# Designing a nanobody against the copper chaperone PCu(A)C

Target, PCu(A)C from Betaproteobacteria: MNLGSVACALLLGAAASAWAGSGDVLANNPWLRESVPGQDTASLQMNLTSIRPARLVAVSSPLSAAVKIQRLYPERGKVKAREVDSLRLPKRYTVVFGDKDFALMLVGLKKQLNAGDRVPVSLTVEFSDKRTLKLDIEAEVKPLDLSYKHYRGREVQDHR

Starting nanobody: QVQLVESGGGLVQAGGSLRLSCAASGFTSLINFDAWYRQAPGKEREWVAAISSDSSTMKYADSVKGRFTISRDNAKNTVYLQMNSLKPEDTAVYYCYVNLLGAYWGQGTQVTVSA

The site spans target strands carrying R33, S43, Q45, L72 and V79, and loops carrying V36 to D40, L144 and L146. The nanobody initially reaches V79 with CDR1, Q39 and L72 with CDR3, and V36 and L146 with its framework.

All structures and binding effects here are predictions, and nothing has been measured. Residues are numbered sequentially along each chain, without an antibody scheme. Every mutation is in the binder, and each round builds on and is compared with the best design so far.

## Round 1

What do T28->I, S52->A and G102->P do together?

Result: The variant scores far below the start. Binder T28 originally rests against target K78, while binder S52 and G102 graze target D40 and R33. The variant has no reliable placement, so its contacts are unknown. Proline may restrict CDR3, but its effect is not isolated.

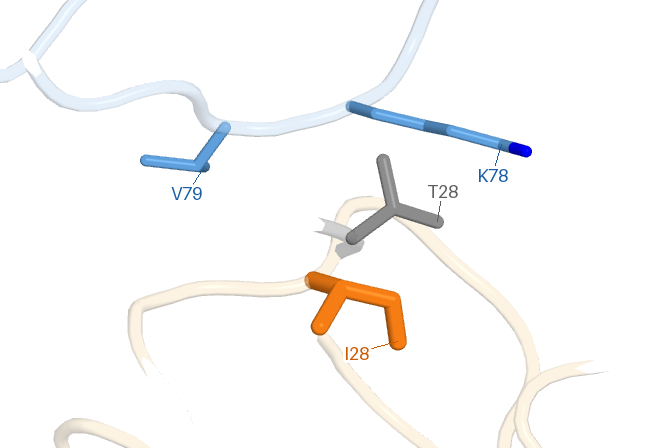
T28->I near target K78 and V79, overlaid on the earlier pose, with the old side chain gray, the new one orange and target residues blue. Here and below, any dashes link polar atoms that lie close in one sampled model; some don't hold up in repeat predictions, and the text doesn't count them.

## Round 2

How does L101->K fare alone?

Result: It is predicted to weaken binding greatly. Binder L101 in CDR3 lies against target L72, and with lysine there the complex cannot be modelled confidently. A charged side chain probably makes a poor partner for this leucine.

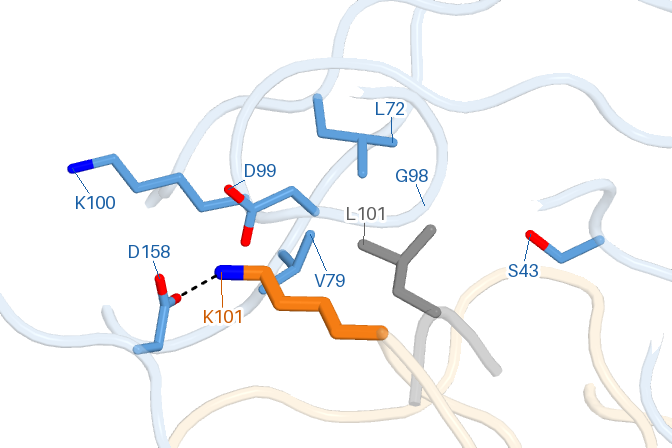
L101->K with target S43, L72, V79 and D99.

## Round 3

What follows from A50->L and L100->Q?

Result: The pair is far inferior by the score, and the docking becomes uncertain. Binder A50 in CDR2 skims target V36 and P37, and binder L100 skims target S43. Such light contacts leave the large drop unexplained.

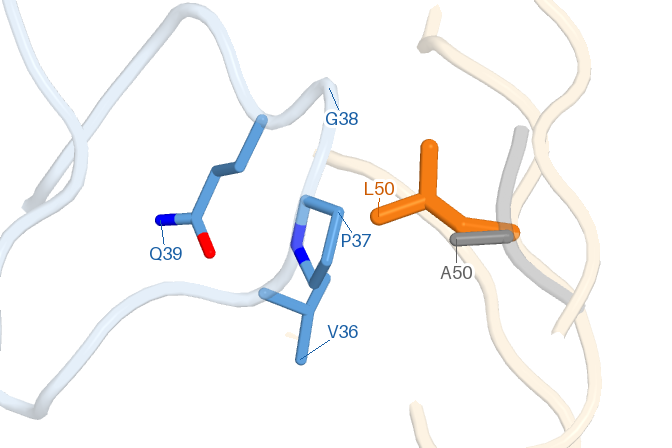
A50->L beside target V36 to Q39.

## Round 4

How does CDR3 respond to Y97->P, L100->M and A103->E?

Result: The variant is predicted to bind worse, with no dependable pose. Proline removes the ring that binder Y97 sets against target V36 and L144, a plausible cost. Binder L100 and A103 only brush the target, though their mutations may also contribute.

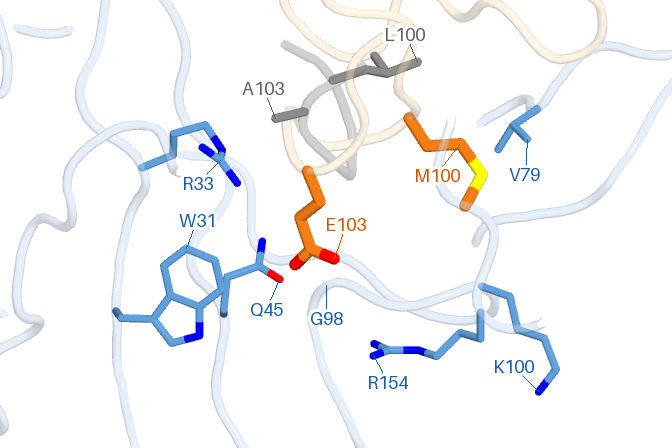
A103->E and L100->M with target W31, R33 and Q45.

## Round 5

What happens with S52->Y and N99->F?

Result: These mutations are predicted to destabilize the complex severely, and no clear arrangement emerges. Phenylalanine cannot make the side-chain hydrogen bond available to binder N99 at target Q39. Tyrosine also adds bulk near target D40, so either mutation could be responsible.

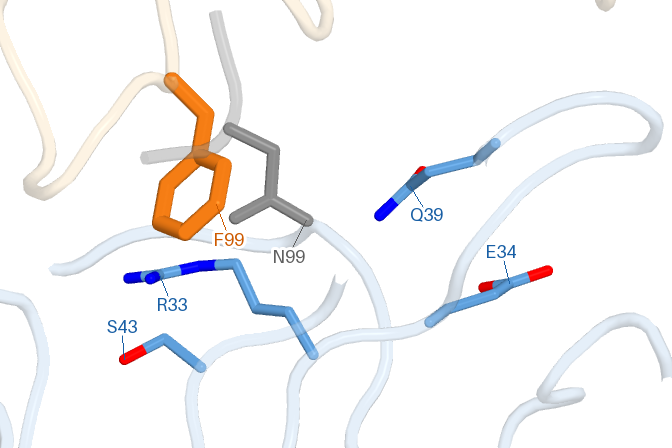
N99->F with target R33, E34, Q39 and S43.

## Round 6

What is the effect of G26->I, L100->Y and A103->W?

Result: The trio scores below the start. Each enlarges a binder residue at the fringe of contact, near target G77 to V79, S43 and R33 respectively. Crowding is possible, but the placement is too uncertain to tell.

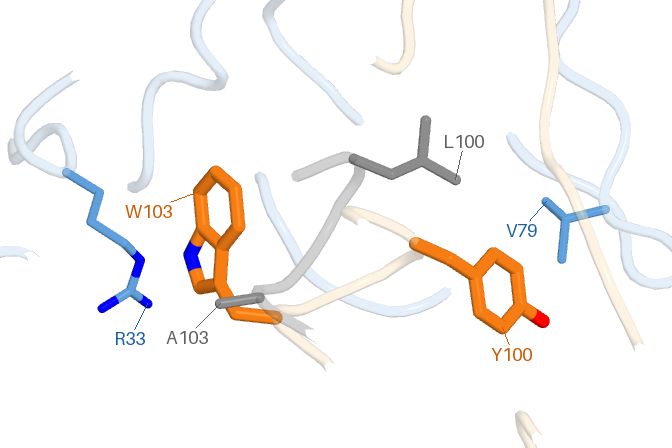
A103->W and L100->Y with target R33 and V79.

## Round 7

How does N99->D fare alone?

Result: It is predicted to strengthen binding greatly and becomes the best design so far. Binder D99 keeps the hydrogen bond to target Q39 and adds a salt bridge with target R33. Aspartate is nearly the same size as asparagine, so the gain probably comes from its negative charge.

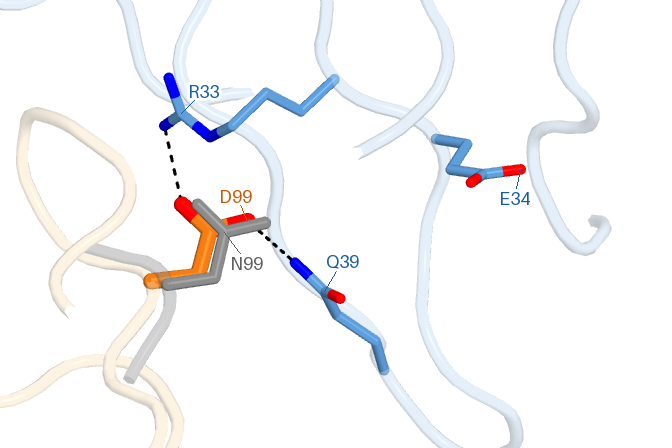
N99->D with target R33, E34 and Q39.

## Round 8

What does D99->T do?

Result: Threonine is far inferior by the score, so aspartate stays. Binder T99 loses the salt bridge to target R33 and the hydrogen bond to target Q39, which it now only grazes. New packing between binder F33 and target G38 apparently cannot compensate.

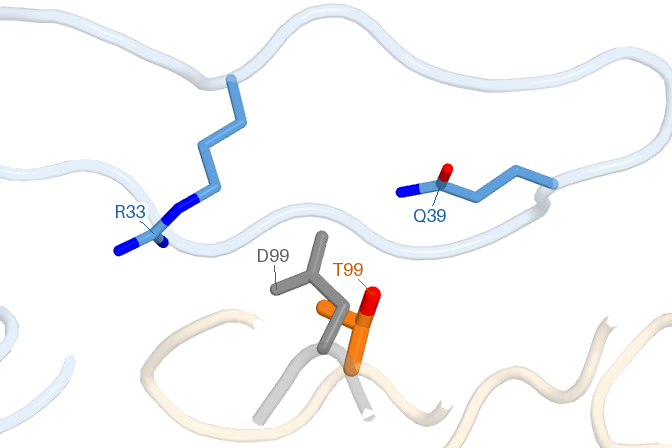
D99->T with target R33 and Q39.

## Round 9

What comes of L30->I and G102->R?

Result: The pair scores above the best design so far and is carried forward. In CDR1, binder I30 covers target V79, K80 and A81, where leucine reached only A81. Nearby, binder G26 gains a backbone hydrogen bond with target V79.

In CDR3, binder G102 only brushed target R33, whereas arginine forms salt bridges with target D99 and D158. Both broader packing and complementary charge could help, and this round cannot separate them.

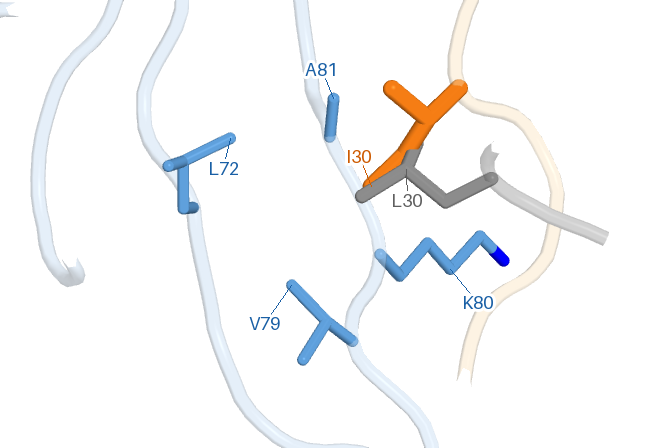
L30->I with target L72, V79, K80 and A81.

## Round 10

How do S52->R, D99->T and Y104->R work together?

Result: The variant is predicted to bind much worse. Binder R52 turns serine's packing against target D40 into a salt bridge, but binder T99 loses the links to target R33 and Q39. Binder position 104 makes no lasting contact either way. The pose shifts, and CDR1 loses contacts with target V79 and K80. Given round 8, threonine is the likeliest cause.

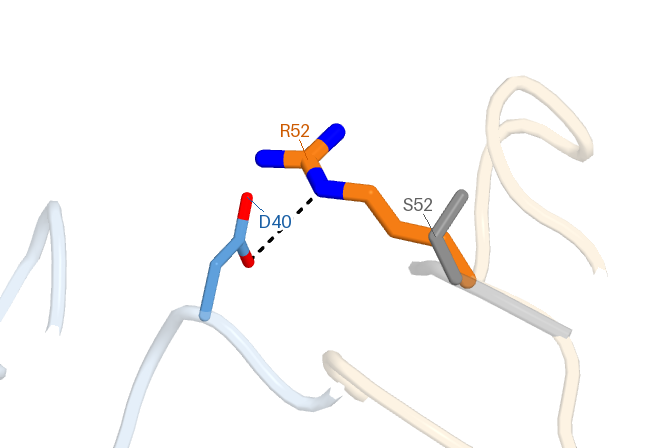
S52->R with target D40, the old binder overlaid on the new pose.

## Round 11

What do F27->S, A50->F and L100->V change?

Result: They are predicted to weaken binding. Binder F50 packs against target V36, G38 and Q39, extending alanine's light contact, and the backbone of binder V100 hydrogen-bonds to target R33. However, binder S27 loses phenylalanine's faint contact with target K78 and V79, and the nanobody moves, giving up CDR1 contacts at target V79 and K80. Local gains need not improve the whole interface.

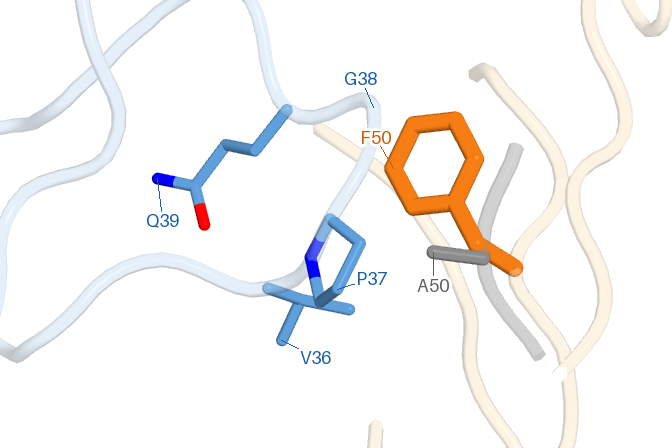
A50->F beside target V36 to Q39.

## Round 12

What follows from S52->R, M58->K and L101->I?

Result: This variant is superior by the score and becomes the best design so far. Binder R52 again bridges to target D40, this time with binder D99 in place. Binder I101 keeps leucine's packing on target L72 and backbone hydrogen bonds to target R33 and Q45. It adds a backbone bond to target S43 and packing on target G98 and A103.

Binder position 58 has no stable contact before or after, and CDR1 loses some contacts with target V79 and K80. The salt bridge and a snugger hydrophobic fit are plausible contributors, though neither is tested alone.

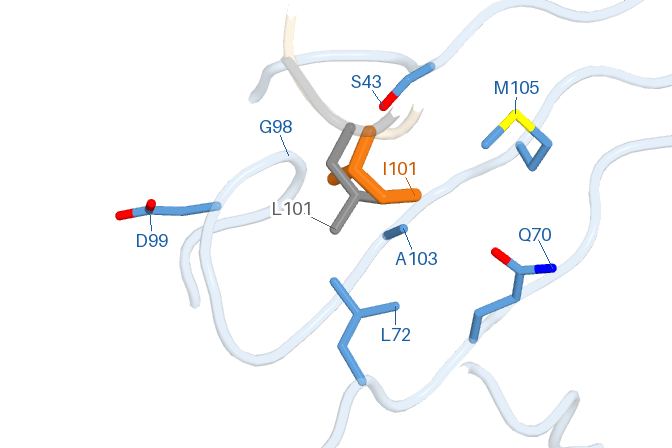
L101->I with target S43, L72, G98, A103 and M105.

## Round 13

How do G26->F, I101->N and A103->K fare?

Result: The variant scores far below the best design so far and has no trustworthy pose. Asparagine makes binder position 101 polar beside target L72, echoing round 2. Lysine replaces binder A103, which lies against target R33, so like charges may repel. Phenylalanine adds bulk near target V79. The effects cannot be separated.

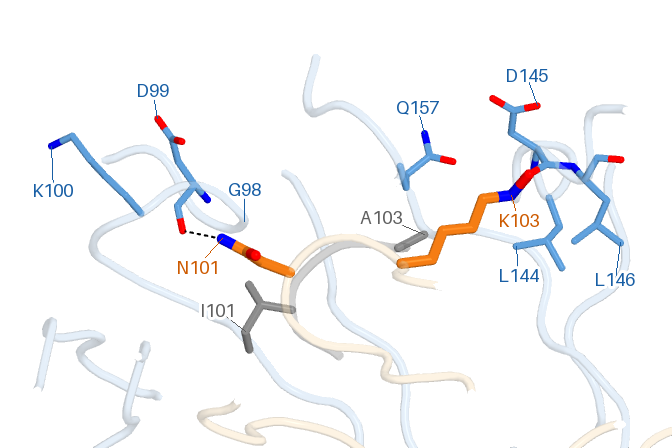
I101->N and A103->K with target G98, D99, K100 and L144.

## Round 14

What happens with S29->D, A50->E and R102->P?

Result: A large destabilization of the complex is predicted, and the binder's position becomes unclear. Proline removes the side chain linking binder R102 to target D99, and glutamate puts charge where binder A50 meets hydrophobic target V36. Either could hurt, while binder S29 has only a glancing contact with target K80 to lose.

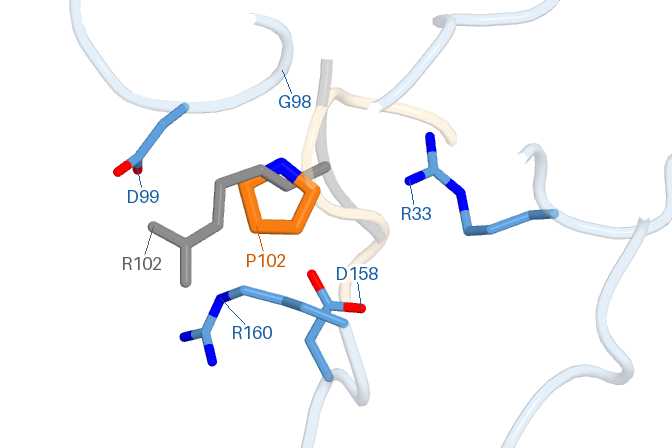
R102->P with target R33, D99, D158 and R160, overlaid on the earlier pose.

## Round 15

What is the effect of F33->Y and D99->N?

Result: The pair is predicted to bind much worse. Binder Y33 hydrogen-bonds to target D40 but gives up phenylalanine's packing on target D40 and T41. Binder N99 keeps its hydrogen bond to target Q39 and loses the salt bridge with target R33. This reverses round 7, so the missing charge probably explains much of the drop.

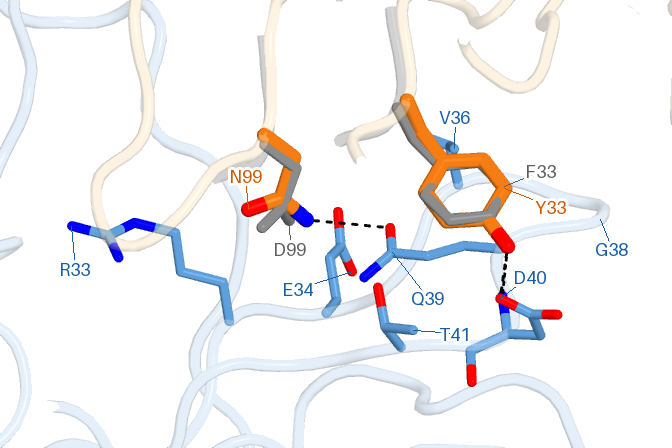
F33->Y and D99->N with target R33, Q39, D40 and T41.

## The best design overall

The round 12 design carries L30->I, S52->R, M58->K, N99->D, L101->I and G102->R. It scores far above the start, and its interface is predicted with confidence.

Final nanobody: QVQLVESGGGLVQAGGSLRLSCAASGFTSIINFDAWYRQAPGKEREWVAAIRSDSSTKKYADSVKGRFTISRDNAKNTVYLQMNSLKPEDTAVYYCYVDLIRAYWGQGTQVTVSA

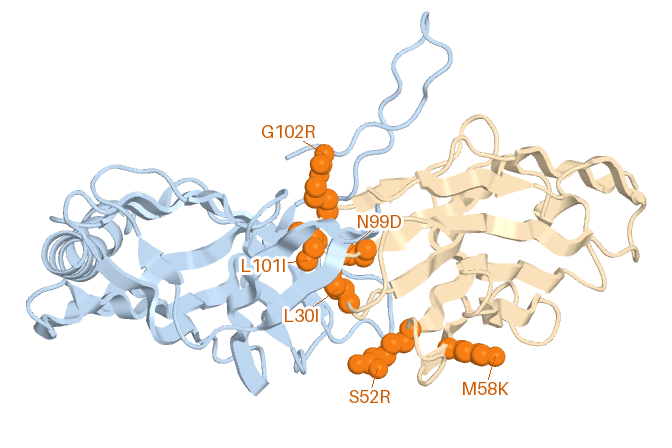
The final complex, with the target pale blue, the binder pale orange and side chains that differ from the start as orange spheres.

## What this target wants

The predictions most clearly favor aspartate at binder position 99, pairing with target R33 and Q39. They also favor a hydrophobic side chain at binder 101 against target L72. Arginines at binder 52 and 102, facing target D40 and D99, and isoleucine at binder 30, on target A81, belong to improved combinations, although their individual value is unresolved.

The modelled interface also rests on nonpolar packing. Binder Y37, W47, A50, Y97 and W105 cover target V36, P37, L144 and L146, and binder F33 lies along target Q39 to T41. Framework R45 adds a salt bridge with target E34.

The predictions argue against neutral residues at binder 99 and lysine at 101. With less certainty, since these appear only in combinations, they disfavor asparagine at 101, prolines in CDR3 and larger side chains at 26, 50 and 103.